# Side chain by side chain: a nanobody against a CRISPR-associated protein

The target is a CRISPR-associated protein from Anaerobranca, possibly one domain of it: MKGLVILSHKLTDEQVEELQIRFNVKEILYLPDELQRIWSNIDPLGELPIEKLQKILDWIEGEKGEEIVVIAQGDFGATCYIVDYCFKKGYKALYATSKRQVKEEIVNGEVITTRVFKHVNFRLYRSWEVKN

The starting nanobody, numbered sequentially rather than by an antibody scheme: QVQLVESVGGLVQPGDSLRLSCAASGPNVDNYVLAWFRQVPGKEREFVSHINKDGKPYYADSVEGRFTISRDSAKRTVYLQMNTLAPEDTAAYYCAAFNIEYRRSRGINFEESWGQGTLVTVSS

The predicted pose of the binder on its target:
């Protein structure tokens, strides 16, 4: 299985290990630099830049093997666009979940409380049937 | 290239405990992630537990709270302490080692090595 990574940052060692060990991923590919700039800099003004996002879809088609999984997180609208494409093509798509933790440390004899986010696992995006 | 040798498994009764060990040898093995998998005949090999180079353990839901993974860097050995064994734990247990071996331009390739496996039978 080939993992195609569409994120604004590199995977952590823990995340790479999970993809390898739990999802049987044998190779991970990040976006080329031009496409990474597109993904990391989705313009908040105007409409979703579908023409630029098409270049990312073209990349997915050019890199796919017999079996792929797409790891996609970023701008909510752009992410929905990629995930919808994956659903229509029958590709698996994943996102990382995290847990907020409160960390207390002693610095200069004082307790300092901070919030940190720890990776938990990857989860499949799903197209859910919602009944009204 | 990393080589892995599991201890002899065993036949035990429900509720019993058993400790497996796996000796790892080869270059740079201390930086590998070490893991246990198991396989019931006719089923796919399934994840049991892994432990990273810093000693942080991870477990499948089906074994968490009953099994404990640990590693001894001096002996280059990974252990699986299996407590409260049940018939559904009957399987061939495999030791595995994982490393990030190769990076292409914007990518990662993996190295993995497997032991020969050892049978654990939990009979009623």

Every structure and binding effect described here is computed, not measured.

## 1. N52L

Q: Does N52L improve or worsen predicted binding to the target?

A: Neither; it looks neutral. In CDR2, asparagine and leucine alike only graze the target's E17, so there is probably little to gain or lose here. The backbones of the binder's N99 and E111 pick up hydrogen bonds to the target's Q20, with no net benefit. The starting design remains the template, the best design so far and the one each mutant is built on.

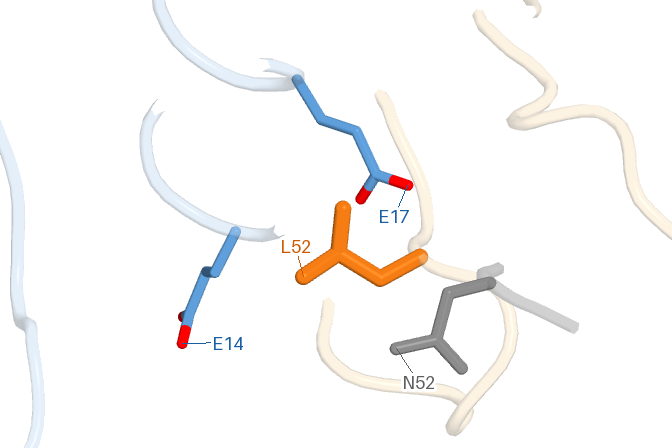
N52L beside the target's E14 and E17, with the old side chain in gray, the new one in orange and target residues in blue. Here and below, any dashes link polar atoms that lie close in one sampled model; the text follows the consensus of the predictions, so the two can differ.

## 2. E112F

Q: Does E112F weaken or strengthen the binder's modelled grip?

A: It weakens it sharply. E112, in CDR3, forms a salt bridge with the target's K26, and phenylalanine has no charge to offer that lysine. The mutant cannot be placed reliably on the target, so its new contacts are unknown. E112 stays.

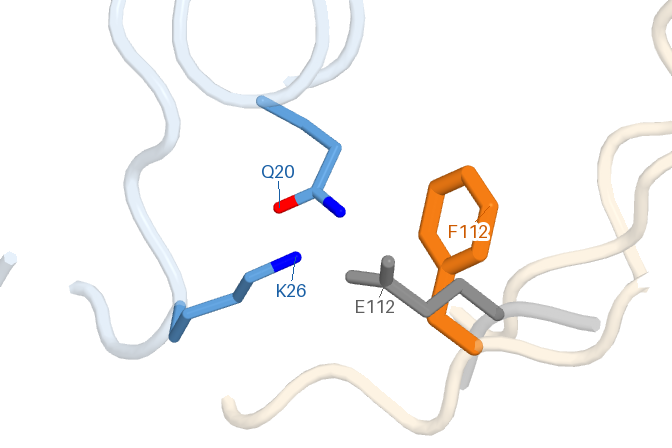
E112F with the target's Q20 and K26.

## 3. Y58S

Q: Would Y58S be expected to help or hurt the interaction?

A: Help. The CDR2 tyrosine lies against the target's E14 and hydrogen-bonds to it, whereas serine merely brushes the target's R22. In CDR3, the backbones of S105, F110 and E111 gain hydrogen bonds to the target's K10, K26 and Q20, respectively, while I100 leaves the target's V16. Perhaps the smaller side chain lets the binder settle differently. This mutant becomes the template.

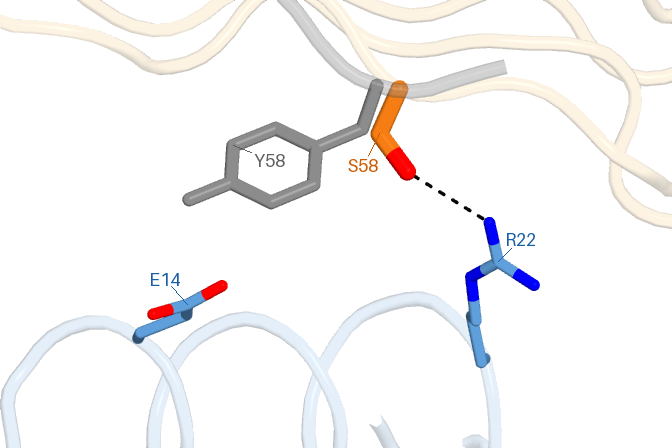
Y58S with the target's E14 and R22.

## 4. I108R

Q: Does I108R cost us anything in predicted binding?

A: No cost; binding holds, though in a different arrangement. I108, in CDR3, rests against the target's V16 and I28 and pairs backbones with I28. Arginine gives this up and only skims the target's K26. As the binder repositions, its I100 meets the target's E17 and its Y102 meets D13 and V16, which may compensate. The template keeps I108.

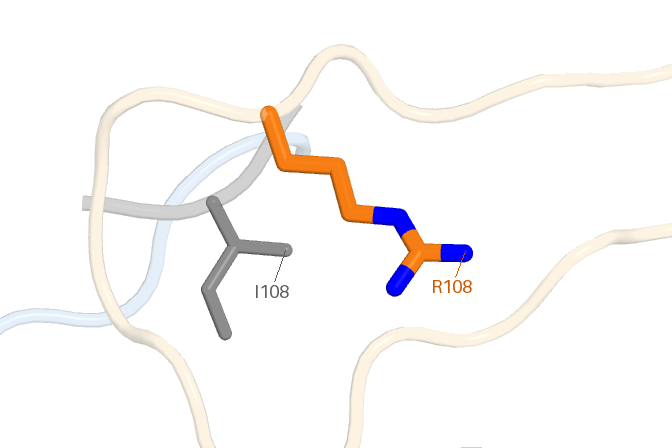
I108R, with the old binder laid onto the new pose and no target residue near enough to draw.

## 5. E112Q

Q: Does E112Q strengthen the binder's computed hold on the target?

A: No, binding gets much weaker, and no dependable complex emerges. Glutamine is nearly the same size and shape as glutamate, but it is neutral and cannot keep the salt bridge to the target's K26. That points to the charge as the useful feature, and E112 is retained.

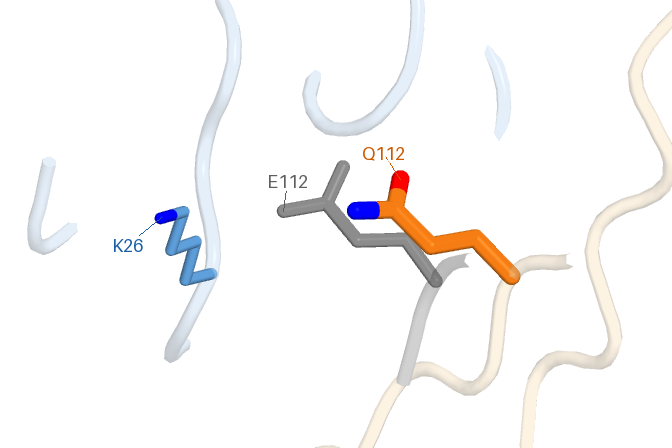
E112Q with the target's K26.

## 6. F98L

Q: Is F98L predicted to improve or worsen binding?

A: It worsens it greatly. F98, early in CDR3, lies against Q20 and I21 on the target's helix. Leucine still reaches both, but the binder's V33 loses touch with I21, and the E111 backbone loses its hydrogen bond to Q20. The broad aromatic ring may fill this space in a way that also supports its neighbours. F98 stays.

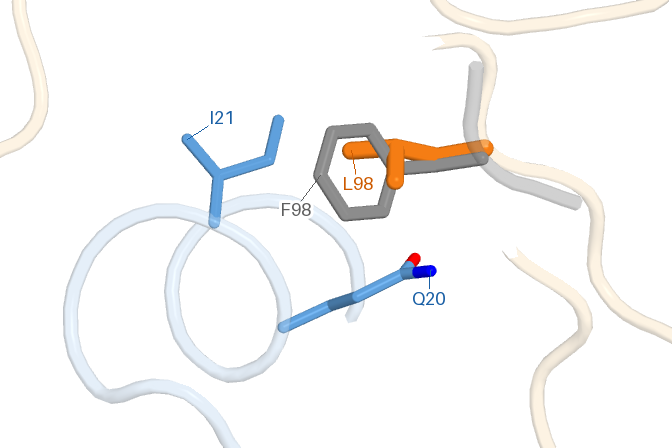
F98L with the target's Q20 and I21.

## 7. I108M

Q: Does I108M loosen or tighten the modelled grip?

A: It loosens it severely, leaving no trustworthy placement of the binder. Compact, branched isoleucine fits against the target's V16 and I28, and flexible methionine might fit less well. Yet arginine is also long and flexible and is tolerated in another binding arrangement, so the contacts do not fully explain this loss. The template is unchanged.

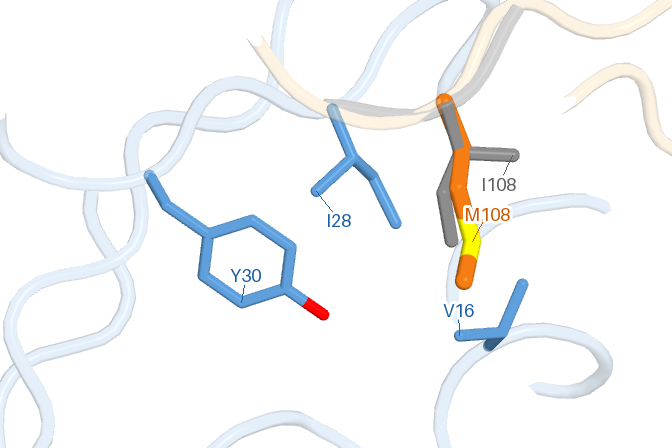
I108M with the target's V16, I28 and Y30.

## 8. N99G

Q: Would N99G help or hurt the predicted interaction?

A: Help. N99, in CDR3, has only glancing contact with the target's Q20, while G99 hydrogen-bonds to it through the backbone. Glycine allows backbone angles that other residues find costly, which may make this bond easier to form, although asparagine also manages it in the N52L mutant. N99G joins Y58S in the template.

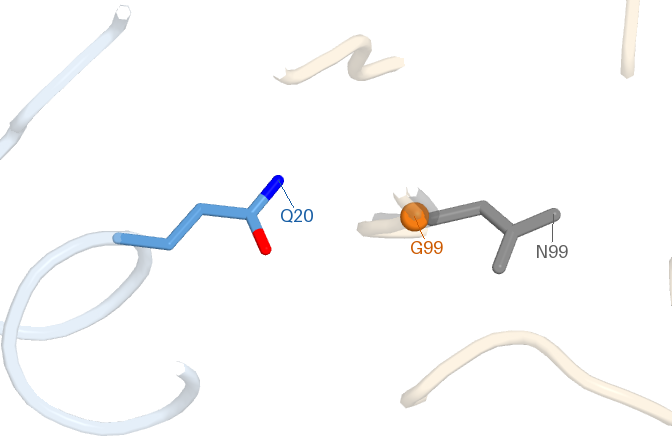
N99G with the target's Q20.

## 9. G107I

Q: Is G107I expected to cost us any binding?

A: No cost; binding stays level. G107, in CDR3, skims I28, L29 and Y30 along a target strand. Isoleucine settles against the target's E27 and L29, and the binder's R106 gains contacts with Y30 and L31. There is evidently room for a side chain, but the added contact brings no clear advantage, so the template keeps glycine.

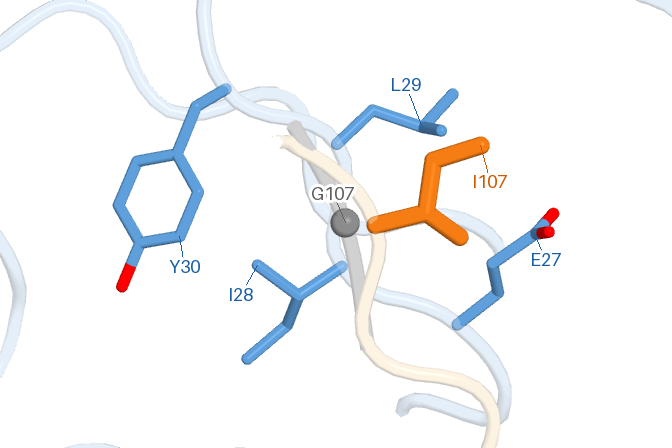
G107I with the target's E27, I28, L29 and Y30.

## 10. S105D

Q: Does S105D strengthen the modelled hold on the target?

A: No, binding gets weaker. The backbone of S105, in CDR3, hydrogen-bonds to the target's K10. An acid might seem a good match for that lysine, but aspartate makes no lasting contact. The binder's R103 and R106 gain salt bridges to the target's E27 and D33, while I108 and N109 lose side-chain contact with its strand at I28 and E27. The loop appears to rearrange unfavorably, and S105 stays.

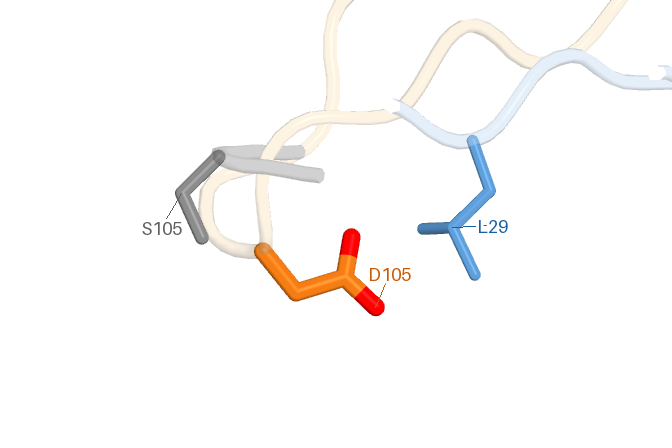
S105D near the target's L29, with the old binder laid onto the new pose.

## 11. G107A+F110L

Q: Does G107A+F110L improve or worsen computed binding?

A: It worsens it substantially. F110, in CDR3, nestles among the target's V16, Q20, V25, K26 and I28 and pairs backbones with K26, whereas leucine holds no stable contact. The binder moves, bringing A107 to the target's V16, Q20 and I28, and the backbone hydrogen bonds from G99 and S105 disappear. Losing the ring is a plausible cause, but neither replacement is tested alone, and neither is kept.

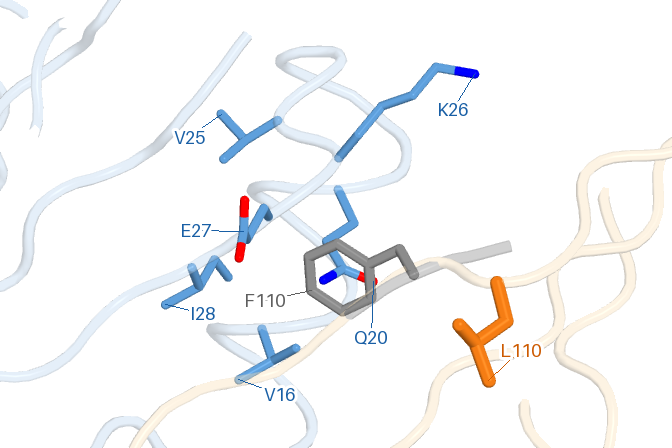
F110L with the target's V16, Q20, V25, K26, E27 and I28.

## 12. V33T+S58Y

Q: Does V33T+S58Y weaken or strengthen the predicted grip?

A: It strengthens it. In CDR1, threonine preserves valine's contacts with the target's E17 and I21, and its hydroxyl adds a hydrogen bond to E17. In CDR2, the restored tyrosine lies against the target's R22 and hydrogen-bonds to it, instead of engaging E14 as it does at the start. The binder's H50 also reaches E17. The credit cannot be divided between the replacements, and both enter the template.

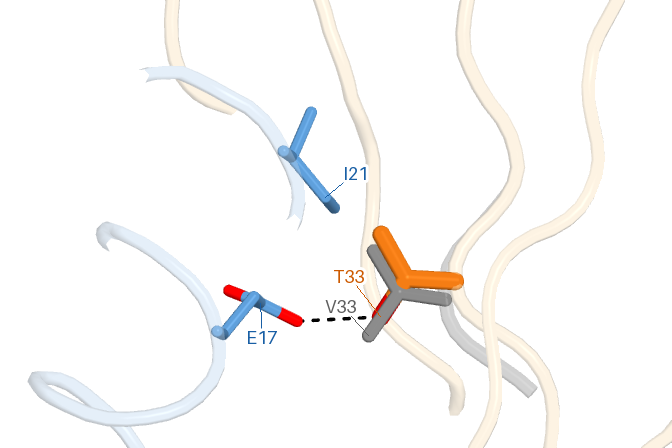
V33T with the target's E17 and I21.

## 13. R106N

Q: Would R106N help or hurt the modelled interaction?

A: Neither, really. R106, in CDR3, forms a salt bridge with the target's D33 and a hydrogen bond to its L31 backbone, but also sits near the positively charged K10. Asparagine sheds the attractions and the repulsion together, which may cancel out. The backbone pairing with the target's Y30 survives. The template keeps R106.

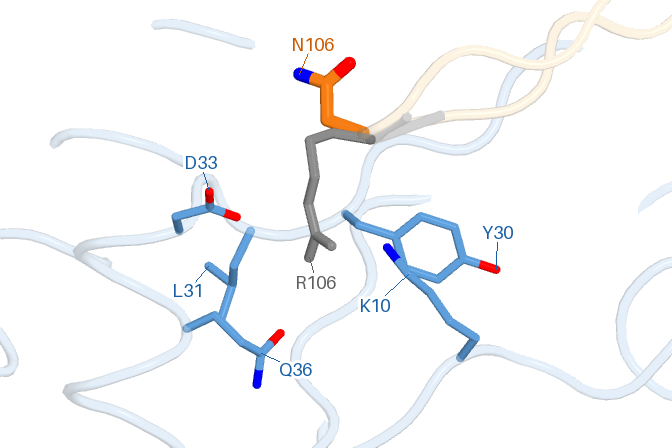
R106N with the target's K10, Y30, L31, D33 and Q36.

## 14. F98I

Q: Does F98I cost us any computed binding?

A: Yes, a great deal. Like leucine, isoleucine still touches the target's Q20 and I21 while nearby contacts fall away: the binder's T33 leaves I21, H50 leaves E17, and Y58 trades its hydrogen bond with R22 for one with E14. With both smaller hydrophobic residues faring badly, the size or flatness of the ring seems important. F98 is retained.

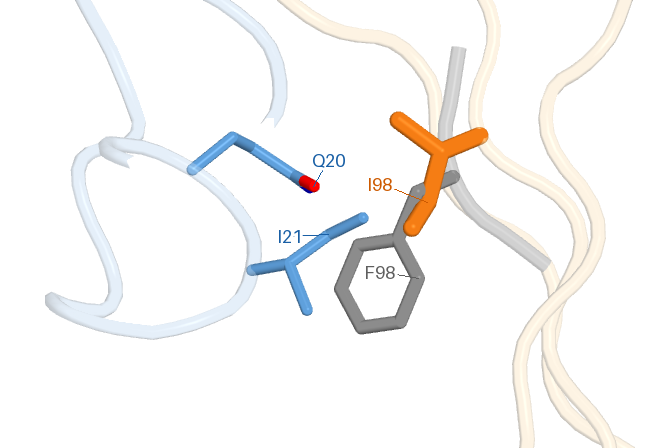
F98I with the target's Q20 and I21.

## 15. E111I

Q: Is E111I predicted to strengthen the binder's hold?

A: No, binding gets far weaker. This CDR3 position hydrogen-bonds to the target's Q20 through its backbone with either side chain. Around the target's E27, the binder's R104 and N109 drop away while R103 and F110 move in. Glutamate may help shape the loop, but the contacts alone do not account for so large a loss. E111 stays.

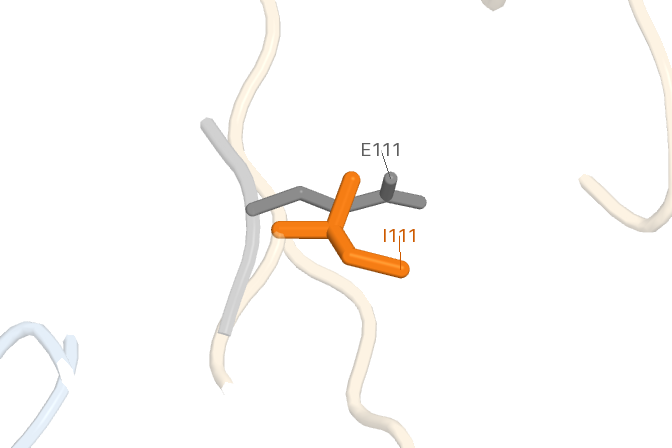
E111I, with no target residue near enough to draw.

## 16. R103L

Q: Does R103L improve or worsen modelled binding?

A: It worsens it heavily. R103, in CDR3, only brushes the target's D13, and leucine has no persistent contact. The binder's R106 loses its links to the target's L31 and D33, though R106N gives those up harmlessly, so the cause is unclear. Arginine might support the loop or offer longer-range attraction to nearby acidic residues. It remains in the template.

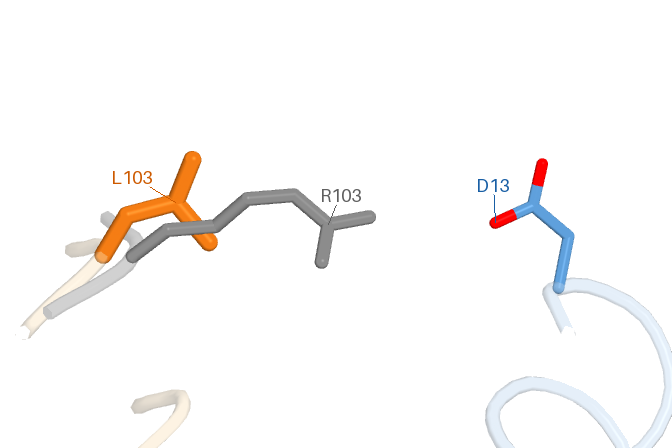
R103L with the target's D13.

## 17. E112Y

Q: Is E112Y expected to weaken or strengthen the grip?

A: It weakens it. Tyrosine lies along the target's K26 and hydrogen-bonds to it, but the salt bridge is gone. The drop is milder than with phenylalanine or glutamine, although those come from earlier templates. All of these uncharged replacements lose ground, which suggests that K26 is best met by a negative charge. E112 stays.

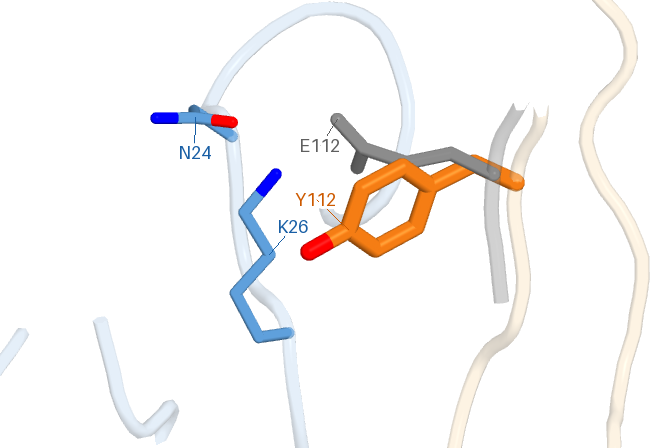
E112Y with the target's N24 and K26.

## The best design

The best design overall is the template from mutant 12. It differs from the start by V33T+N99G, since position 58 returns to tyrosine. Its predicted binding is far better than the starting design's, and its interface is modelled with confidence.

Final sequence: QVQLVESVGGLVQPGDSLRLSCAASGPNVDNYTLAWFRQVPGKEREFVSHINKDGKPYYADSVEGRFTISRDSAKRTVYLQMNTLAPEDTAAYYCAAFGIEYRRSRGINFEESWGQGTLVTVSS

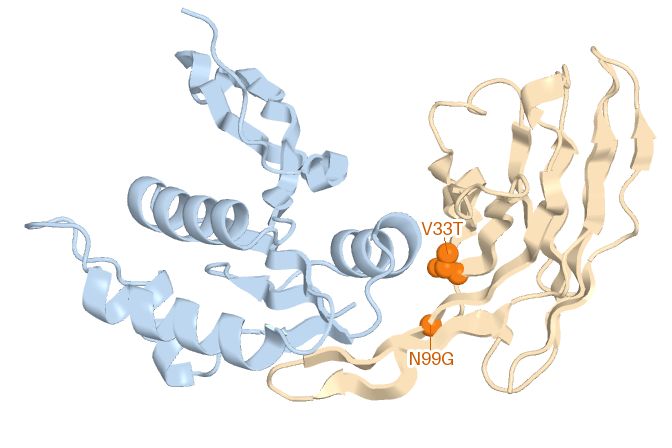
The final complex, with the target in pale blue, the binder in pale orange and the side chains that differ from the start as orange spheres.

## What this target wants

The predictions favor aromatic side chains against the target's helix and the strand beside it. The binder's F98, with framework residues F37 and F47, surrounds the target's I21, while F110 fills the space around V16, Q20, V25 and I28, next to I108. Smaller aliphatic residues at 98 and methionine at 108 are best avoided. The ring at 110 looks worth keeping, though that evidence comes from a double replacement.

They also favor polar partners around this core, above all the binder's E112 for the target's K26. T33 and Y58 are favored as a pair, meeting the target's E17 and R22, and the binder's K56 and R104 pair with E14 and E27.

Finally, the predictions favor a CDR3 that can hydrogen-bond through its backbone: R106, I108 and F110 to the target's Y30, I28 and K26, G99 and E111 to Q20, and S105 to K10. Glycine suits position 99, and positions 52, 106 and 107 tolerate the single replacements tried. Avoid aspartate at 105 and hydrophobic replacements at 103 or 111, where the side chains hardly meet the target yet changing them is costly in the models.